An arginine juts from one helix of the target, an ATP-binding protein from Streptomyces, and meets two helices of our starting design, a 67-residue minibinder. Every structure and binding outcome that follows comes from computation, not from measurement.

Target sequence: MPTRARSRCPRCKQLHDSGGAECDACRHRNVTVVYGPPCAGKNTYVREHARTGDLVLDMDALAQALGSPHDHGHPPALIPFAIEARDAVVRRLTRPHQLRHAWVITSRADILDALPGAEVVTLAVDPDTCKARARQAGRPAPWDSHIDRWWRDHLKHPRS

Starting binder: MLSRSERLYDEAYRRLVEVYAKARKRGEDESKAYARFRRELAEEFKAQGVDDPDELLERLDDFAMHL

The predicted pose of the binder on its target:
């Protein structure tokens, strides 16, 4: 393979050819995307692994920070703002940062694509289990169609 | 000024809020209501010659997951 012009990573000081200032390892160092259908247990996984000071990116938590009184099912007018905030954090994670670790909780493949080089933990929990969990939680917002759509997409384009 | 794509998404977003509100008021299955609305909207986008209907539908899914 022809080499690109080499650069010295300002974070780790190693030479690399990724085309940017930082090497790929430092650019996405210590970022984990926890990926899976709704109700796959993504929040539980992160709670069990995250430490104080880690960044945890969770759409429901963002909506709550913006004023939603609910754990799920947020005021419609807040949701676009939470989406923009999530996207801004994802963009910020592509640049140098001093975090010990960042945990990105998502069911969306486009978030994975925005963070190439991040570690991916895929919680591919079967549709019936996810739907049962949604009913047990008493908040059956978009579970059936979103769970089924996640699996349909995953079967066409597996992400680990 | 909004692009065509943004106007279509904004209209779909408003319609979806109403779909959920009606389903909740009637005690209807919101997941089924969304699936039907999404299917109808896909037909509308195709009929209007939208360049990338799946992109708009996926943006709507992003919004809908948090209603």
């Amino acid at each position: 393979m022809p080499t690109r012009a080499r650069s010295r990573c300002p974070r780790c000081k190693q030479l690399h050819d990724s085309g940017g200032a930082e090497c790929d390892a430092c650019r996405h160092r210590n970022v984990t995307v926890v990926y899976g259908p709704p109700c796959a247990g993504k929040n539980t996984y992160v709670r069990e692994h995250a430490r104080t000071g880690d960044l945890v990116l969770d759409m429901d938590a963002l909506a709550q920070a913006l004023g939603s009184p609910h754990d799920h099912g947020h005021p419609p007018a807040l949701i676009p703002f939470a989406i923009e905030a999530r996207d801004a954090v994802v963009r910020r994670l592509t640049r140098p940062h001093q975090l010990r670790h960042a945990w990105v909780i998502t069911s969306r493949a486009d978030i994975l694509d925005a963070l190439p080089g991040a570690e991916v933990v895929t919680l591919a929990v079967d549709p019936d289990t996810c739907k049962a969990r949604a009913r047990q939680a008493g908040r059956p917002a978009p579970w059936d169609s979103h769970i089924d759509r996640w699996w349909r997409d995953h079967l066409k384009h597996p992400r680990s | 000024m909004l692009s065509r794509s943004e106007r279509l998404y904004d209209e779909a977003y408003r319609r979806l809020v109403e779909v959920y509100a009606k389903a909740r008021k009637r005690g209807e299955d919101e997941s089924k209501a969304y699936a039907r609305f999404r299917r109808e909207l896909a037909e509308e986008f195709k009929a209007q010659g939208v360049d990338d209907p799946d992109e708009l539908l996926e943006r709507l899914d992003d919004f809908a997951m948090h209603l």

That arginine is the target's R149, which forms a salt bridge with binder D61 and lies close to the like-charged R38. On binder helix 1, Y13 and V17 rest on target P80 and P76, while helix 2 runs past target S145 and H146. On helix 3, D62 pairs with target R86 and R108, and F63, H66 and the terminal L67 gather around target I79.

Each variant is built on the current lead, the best design so far, and compared with it. Swaps always refer to the binder.

## Variant 1: R24K, E30L, A35D

Do R24K, E30L and A35D together enhance affinity, harm it or leave it alone? Prediction: they enhance it.

On helix 2, E30 only grazes target A141, whereas L30 settles against P142, a nonpolar ring suited to leucine. A35 hardly reaches target S145, but D35 hydrogen-bonds to it and forms a salt bridge with R149. Position 24, on helix 1, has no stable contact either way. The helix 2 swaps are the likelier contributors, though neither is tested alone. All three enter the current lead.

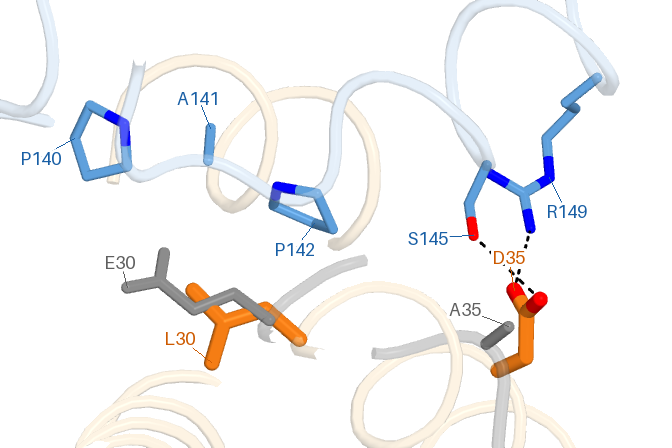
E30L and A35D near target A141, P142, S145 and R149, with old side chains in gray, new ones in orange and target residues in blue. In every panel, a dashed line is a polar contact in that particular model; the text goes by what most predictions agree on, which may be fewer bonds.

## Variant 2: D35W, H66N, L67A

Is the variant with D35W, H66N and L67A a weaker or stronger partner? Prediction: far weaker, it appears.

The model can no longer place the binder with confidence, so we can only ask what is given up. Tryptophan cannot replace D35's salt bridge to target R149. At the binder's tail, smaller side chains replace H66, which covers target M59 and I79, and L67, which covers P76 and I79. Any of these could be responsible, and none is kept.

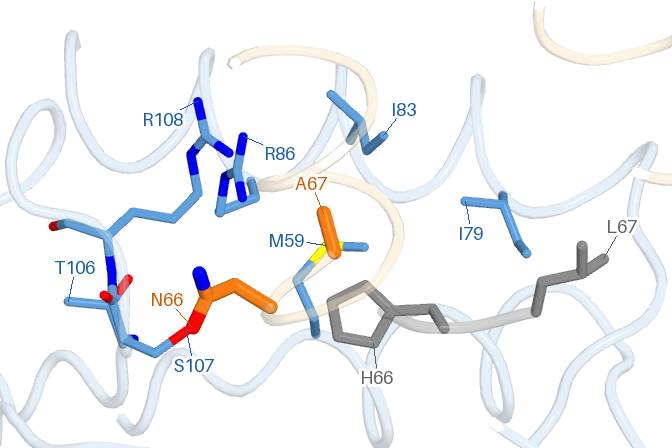
H66N and L67A, laid onto the earlier design's pose, near target M59, I79 and I83.

## Variant 3: L30V, D62S

Gain, loss or no change from L30V with D62S? Prediction: a large loss.

Again no reliable pose emerges. In the current lead, D62 lies against target I83 and forms salt bridges with R86 and R108, which neutral serine cannot do. Valine also has less reach than leucine toward target P142. The missing charge is the natural suspect, but the pair does not isolate it. Both swaps are dropped.

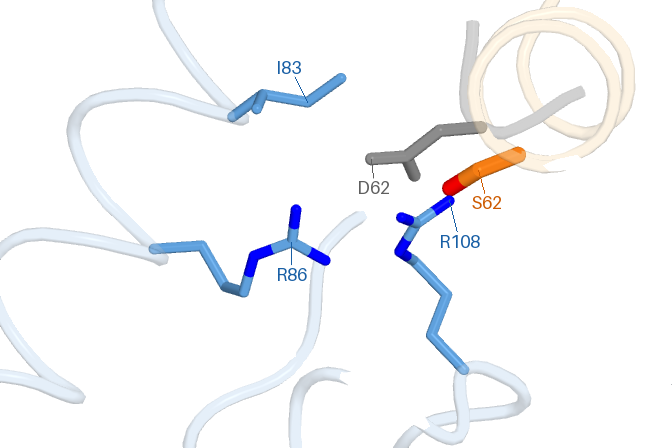
D62S beside target I83, R86 and R108.

## Variant 4: S31N

Tighter or looser binding after S31N? Prediction: tighter.

S31, on helix 2, hydrogen-bonds to target S145 through its backbone. N31 keeps that bond, nestles against P142 and D144, and adds hydrogen bonds to S145 and to the backbone of D144 and S145. An amide can both donate and accept hydrogen bonds, which probably suits this polar stretch. S31N joins the current lead.

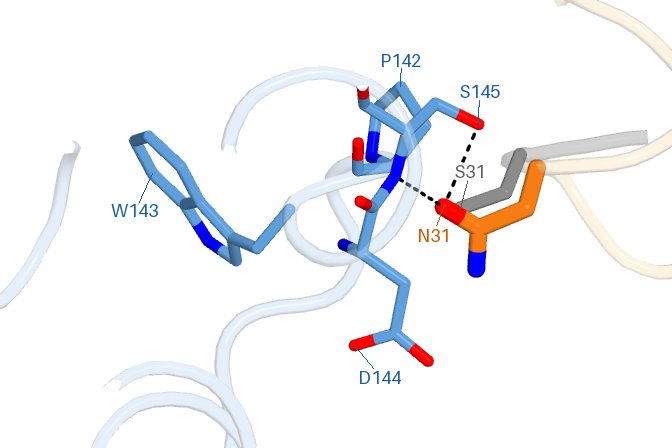
S31N with target P142, W143, D144 and S145.

## Variant 5: M65L

What's the binding verdict on M65L? Prediction: no real change.

M65, on helix 3, leans on target W143 and H146. Leucine does the same and also reaches P38. One greasy side chain seems to stand in for the other, and the added contact brings no clear benefit. M65 stays.

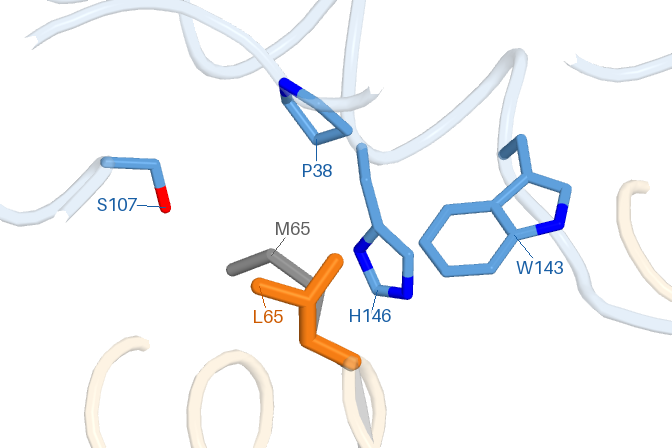
M65L among target P38, S107, W143 and H146.

## Variant 6: L67N

If the L67N variant were made, would it lose grip on the target? Prediction: yes, its grip would loosen greatly.

L67 covers target P76 and I79, while asparagine touches only I79. Elsewhere, binder V17 leaves P76, Y20 leaves P142, and N31 loses its bond to the D144 backbone. A polar amide is probably a poor cover for this nonpolar patch, which would also fit the result of the earlier variant containing L67A. L67 stays.

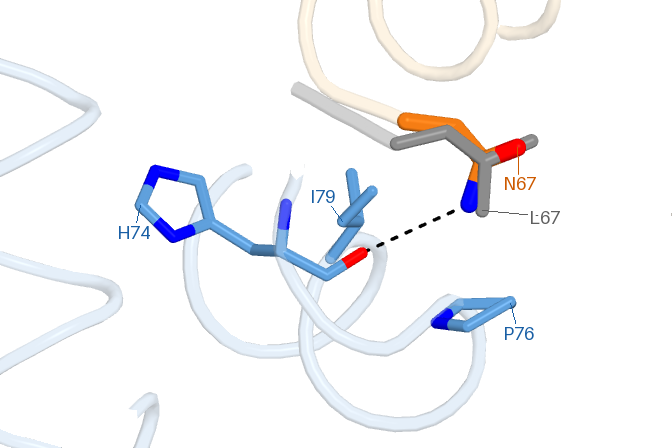
L67N near target H74, P76 and I79.

## Variant 7: A21E, E58R

Is the effect of A21E with E58R enhancing, neutral or detrimental? Prediction: enhancing.

Position 21, on helix 1, makes no lasting contact before or after. On helix 3, E58 sits near the like-charged target D153. R58 removes that pairing and keeps the backbone hydrogen bond to target R108.

The binder also shifts. N31 gains a hydrogen bond to target R149 and D35 a salt bridge to R152, while Y20 and N31 leave P142 and N31 lets go of the D144 backbone. Relief of repulsion is a plausible cause, but the swaps are not separated. Both are carried forward.

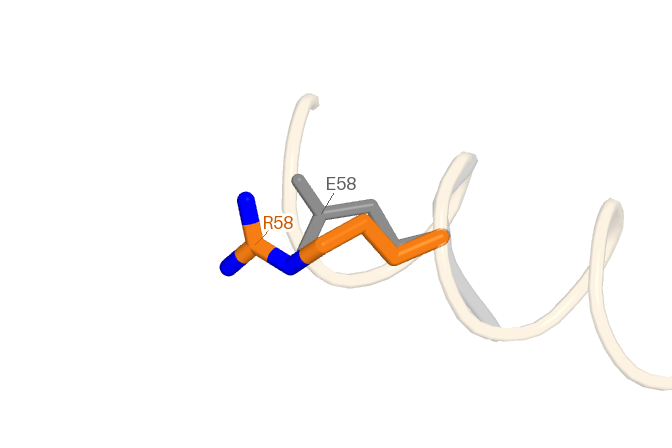
E58R, with the old binder laid onto the new pose and no target residue close enough to draw.

## Variant 8: L30E, D35A, L41I

Do L30E, D35A and L41I make a weaker or stronger partner? Prediction: weaker, it appears.

E30 still rests on target P142, but A35 gives up the salt bridge to R152 and merely brushes S145. Position 41, also on helix 2, stays out of the interface. The pose moves, bringing binder R38 near the like-charged target R149 and breaking N31's bond to that arginine. Losing an acid beside these arginines may be the cost, though the swaps come as a set. The current lead stands.

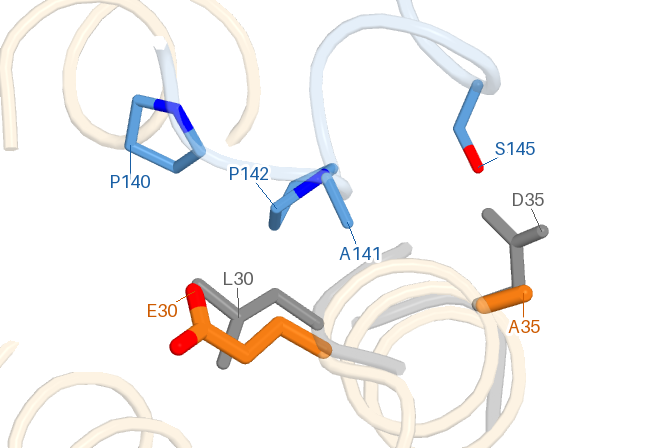
L30E and D35A near target P140, A141, P142 and S145, with the old binder laid onto the new pose.

## Variant 9: K32E

Gain, loss or no change from K32E? Prediction: no change.

Position 32 adjoins N31 on helix 2, yet neither lysine nor glutamate engages the target there. Even a reversed charge seems to matter little without a partner. K32 stays.

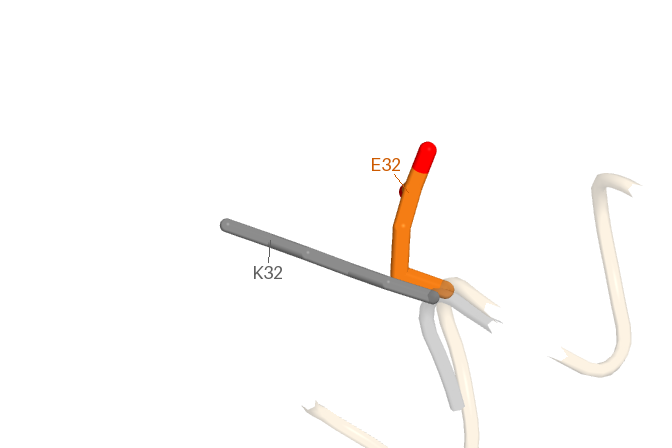
K32E, with no target residue close enough to draw.

## Variant 10: Y13R, K24N, L30D

Tighter or looser after Y13R, K24N and L30D? Prediction: neither, really.

R13 lies on target P80 as the tyrosine does, presumably using its long carbon chain. N24 loses lysine's faint touch on P142, and D30 only skims P142 and S145. Meanwhile binder M65 picks up target S107 and R108. Either these positions are forgiving or small effects cancel. The swaps are not kept.

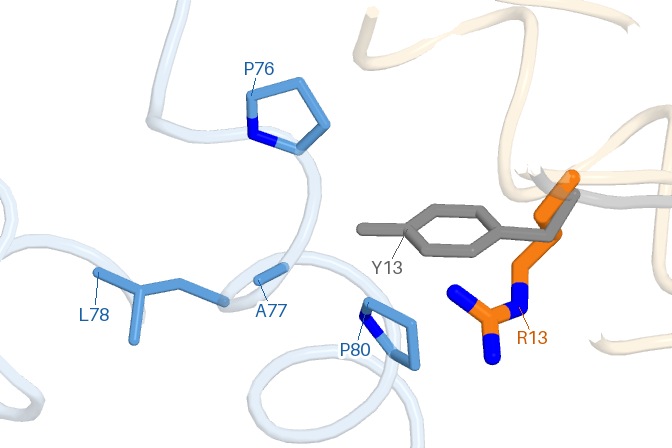
Y13R beside target P76, A77, L78 and P80.

## Variant 11: N31H

How is N31H judged for binding? Prediction: unfavorable, with weaker binding.

Histidine rests on target P142 and D144 and has a backbone hydrogen bond to S145, but it lacks asparagine's bond to R149. The binder shifts, bringing Y20 and Y34 onto P142 while L30 leaves it and D35 parts from R152. The ring may be too bulky for a place that accommodates serine or asparagine. N31 stays.

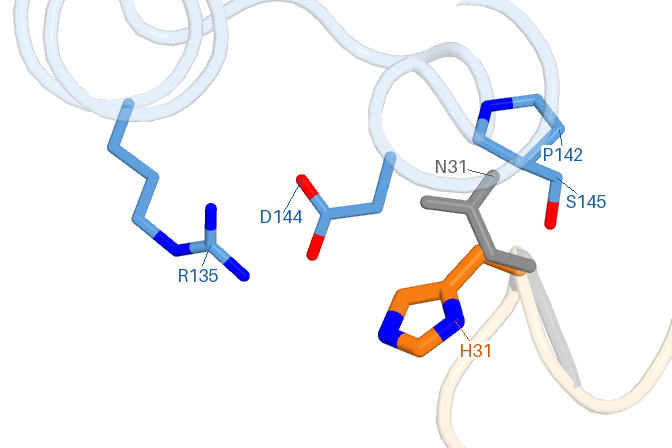
N31H near target R135, P142, D144 and S145, with the old binder laid onto the new pose.

## Variant 12: Y13T, N31S, M65E

Would Y13T, N31S and M65E loosen the binder's grip? Prediction: no, it stays about the same.

T13 no longer reaches target P80. S31 loses the bond to R149 but touches P142 and still hydrogen-bonds to S145. E65 lies against H146 and bonds to S107. In the shifted pose, binder D35 parts from R152, while Y20 and Y34 gain packing.

Asparagine outperforms serine in variant 4, so the other changes may be compensating here. The current lead is unchanged.

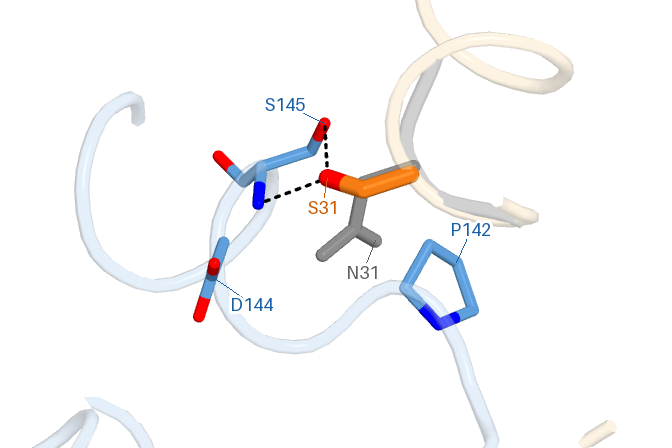
N31S near target P142, D144 and S145, with the old binder laid onto the new pose.

## Variant 13: Y9T

Does Y9T enhance affinity, harm it or do neither? Prediction: it enhances it.

Neither residue at this helix 1 position holds a contact with the target. Binder M65 gains packing on target S107 and R108, but it does so in variant 10 too, without benefit. The contacts do not explain this result. Y9T enters the current lead.

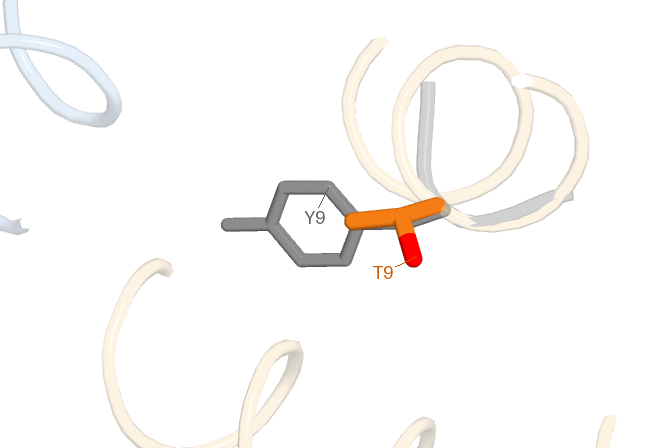
Y9T, with no target residue close enough to draw.

## Variant 14: F63D

Is the F63D variant a weaker or stronger partner? Prediction: much weaker, it appears.

F63, on helix 3, spreads across target P76, I79 and P80. Aspartate abandons that patch and touches only I83. The pose shifts, and although binder Y13 moves onto P76, N31 and D35 lose their links to R149 and R152. A short, charged side chain probably cannot replace an aromatic ring on so nonpolar a surface. F63 stays.

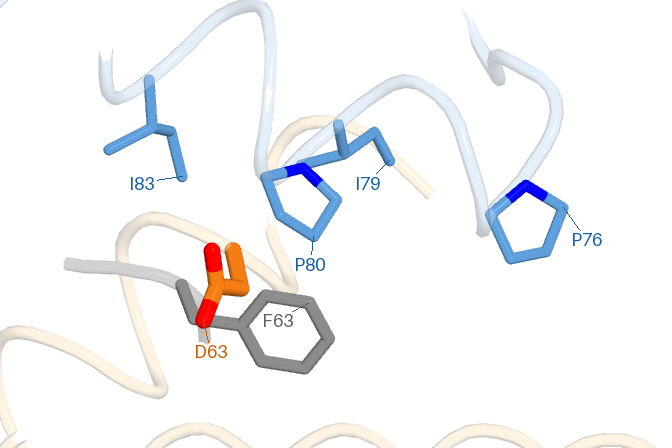
F63D with target P76, I79, P80 and I83.

## Variant 15: K46E

Gain, loss or no change from K46E? Prediction: no change.

Neither side chain at this position, late in helix 2, engages the target. Adding negative charge just anywhere does not seem to help, despite the site's arginines. K46 stays.

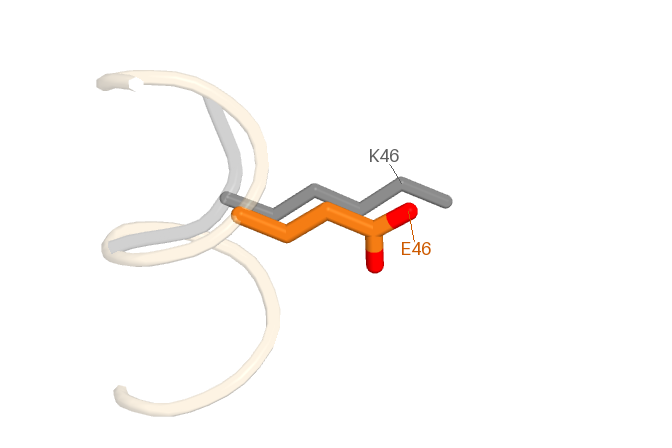
K46E, with no target residue close enough to draw.

## Variant 16: V50A

Tighter or looser after V50A? Prediction: neither.

V50 lies in the loop between helices 2 and 3, with no persistent target contact. Trimming it to alanine leaves that unchanged, and the swap is not kept.

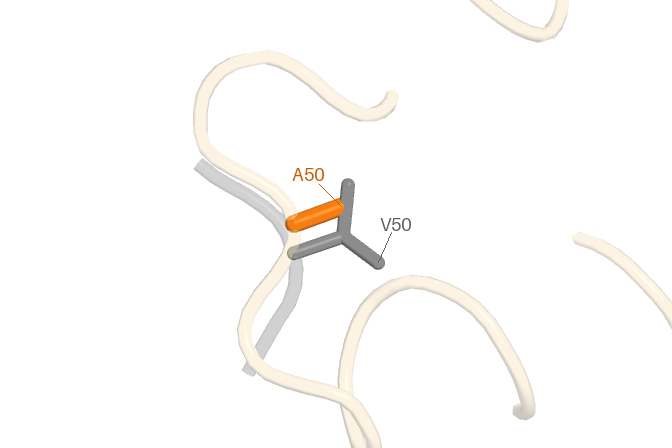
V50A, with no target residue close enough to draw.

## Variant 17: Y20N

What's the verdict on Y20N? Prediction: indifferent, with no real change in binding.

Y20, on helix 1, hydrogen-bonds to target R149, whereas the shorter asparagine makes no firm contact. As the binder shifts, N31 loses R149 and D35 loses R152, but K24 and L30 settle on target P140, with L30 also on A141. New packing may offset the lost polar links. Y20 stays.

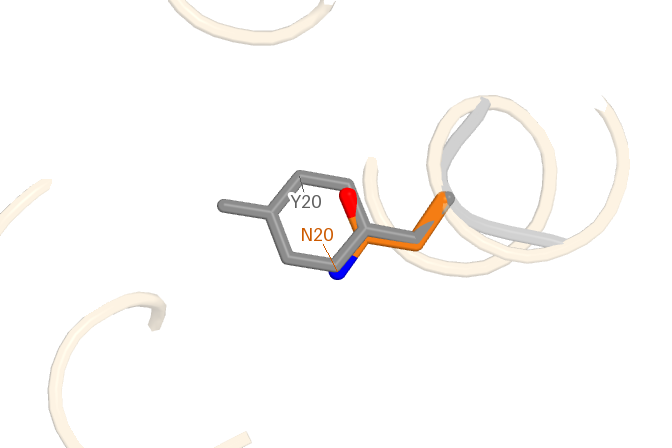
Y20N, with the old binder laid onto the new pose and no target residue close enough to draw.

## Variant 18: K24E

Would the K24E variant lose grip on the target? Prediction: no, its grip stays about the same.

K24 rests on target P142, which glutamate only just reaches. That contact seems to contribute little, in keeping with the variant containing K24N. K24 stays.

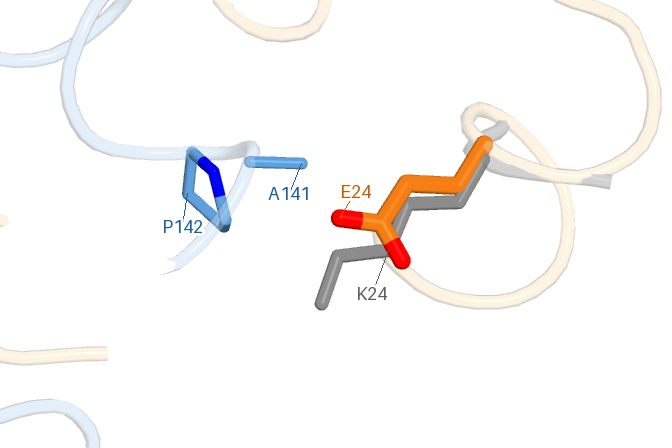
K24E near target A141 and P142.

## What the target wants

The best design overall is variant 13, which carries Y9T, A21E, R24K, E30L, S31N, A35D and E58R. It is predicted to bind far better than the start, and its interface is modelled with confidence.

Final binder: MLSRSERLTDEAYRRLVEVYEKAKKRGEDLNKAYDRFRRELAEEFKAQGVDDPDELLRRLDDFAMHL

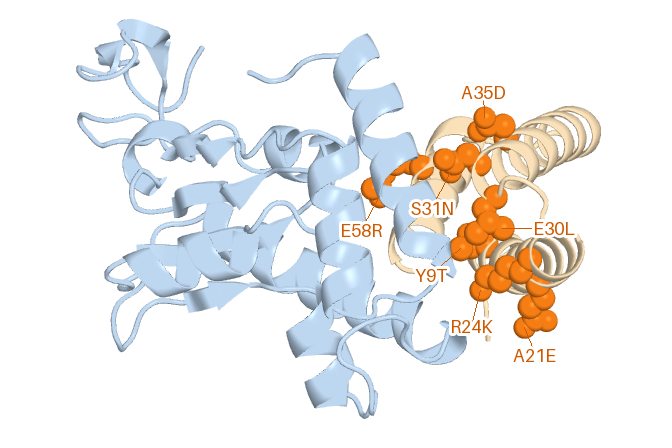
The whole final complex, with the target in pale blue, the binder in pale orange and side chains that differ from the start as orange spheres.

The predictions favor nonpolar cover for target P76, I79 and P80. The clearest evidence is for the binder's aromatic F63 and aliphatic L67, with V17 and H66 packing alongside. They also favor keeping an acid at binder position 62, facing target R86 and R108, although D62 is only ever changed along with another residue.

On helix 2, they favor a compact hydrogen-bonding side chain at 31, preferably asparagine, for target S145 and R149. An acid at 35 near R149 and R152, and arginine at 58, which ends up paired with target D110, also look useful, on evidence from combined swaps. Binder positions 13, 20, 24, 30 and 65 appear more tolerant, and the swaps at 32, 46 and 50 make no clear difference. Threonine is favored over tyrosine at 9 for reasons the contacts do not reveal.

What the predictions discourage is a small polar or charged side chain at 63 or 67, a bulky ring at 31 and, more tentatively, removing the acids that face the target's arginines.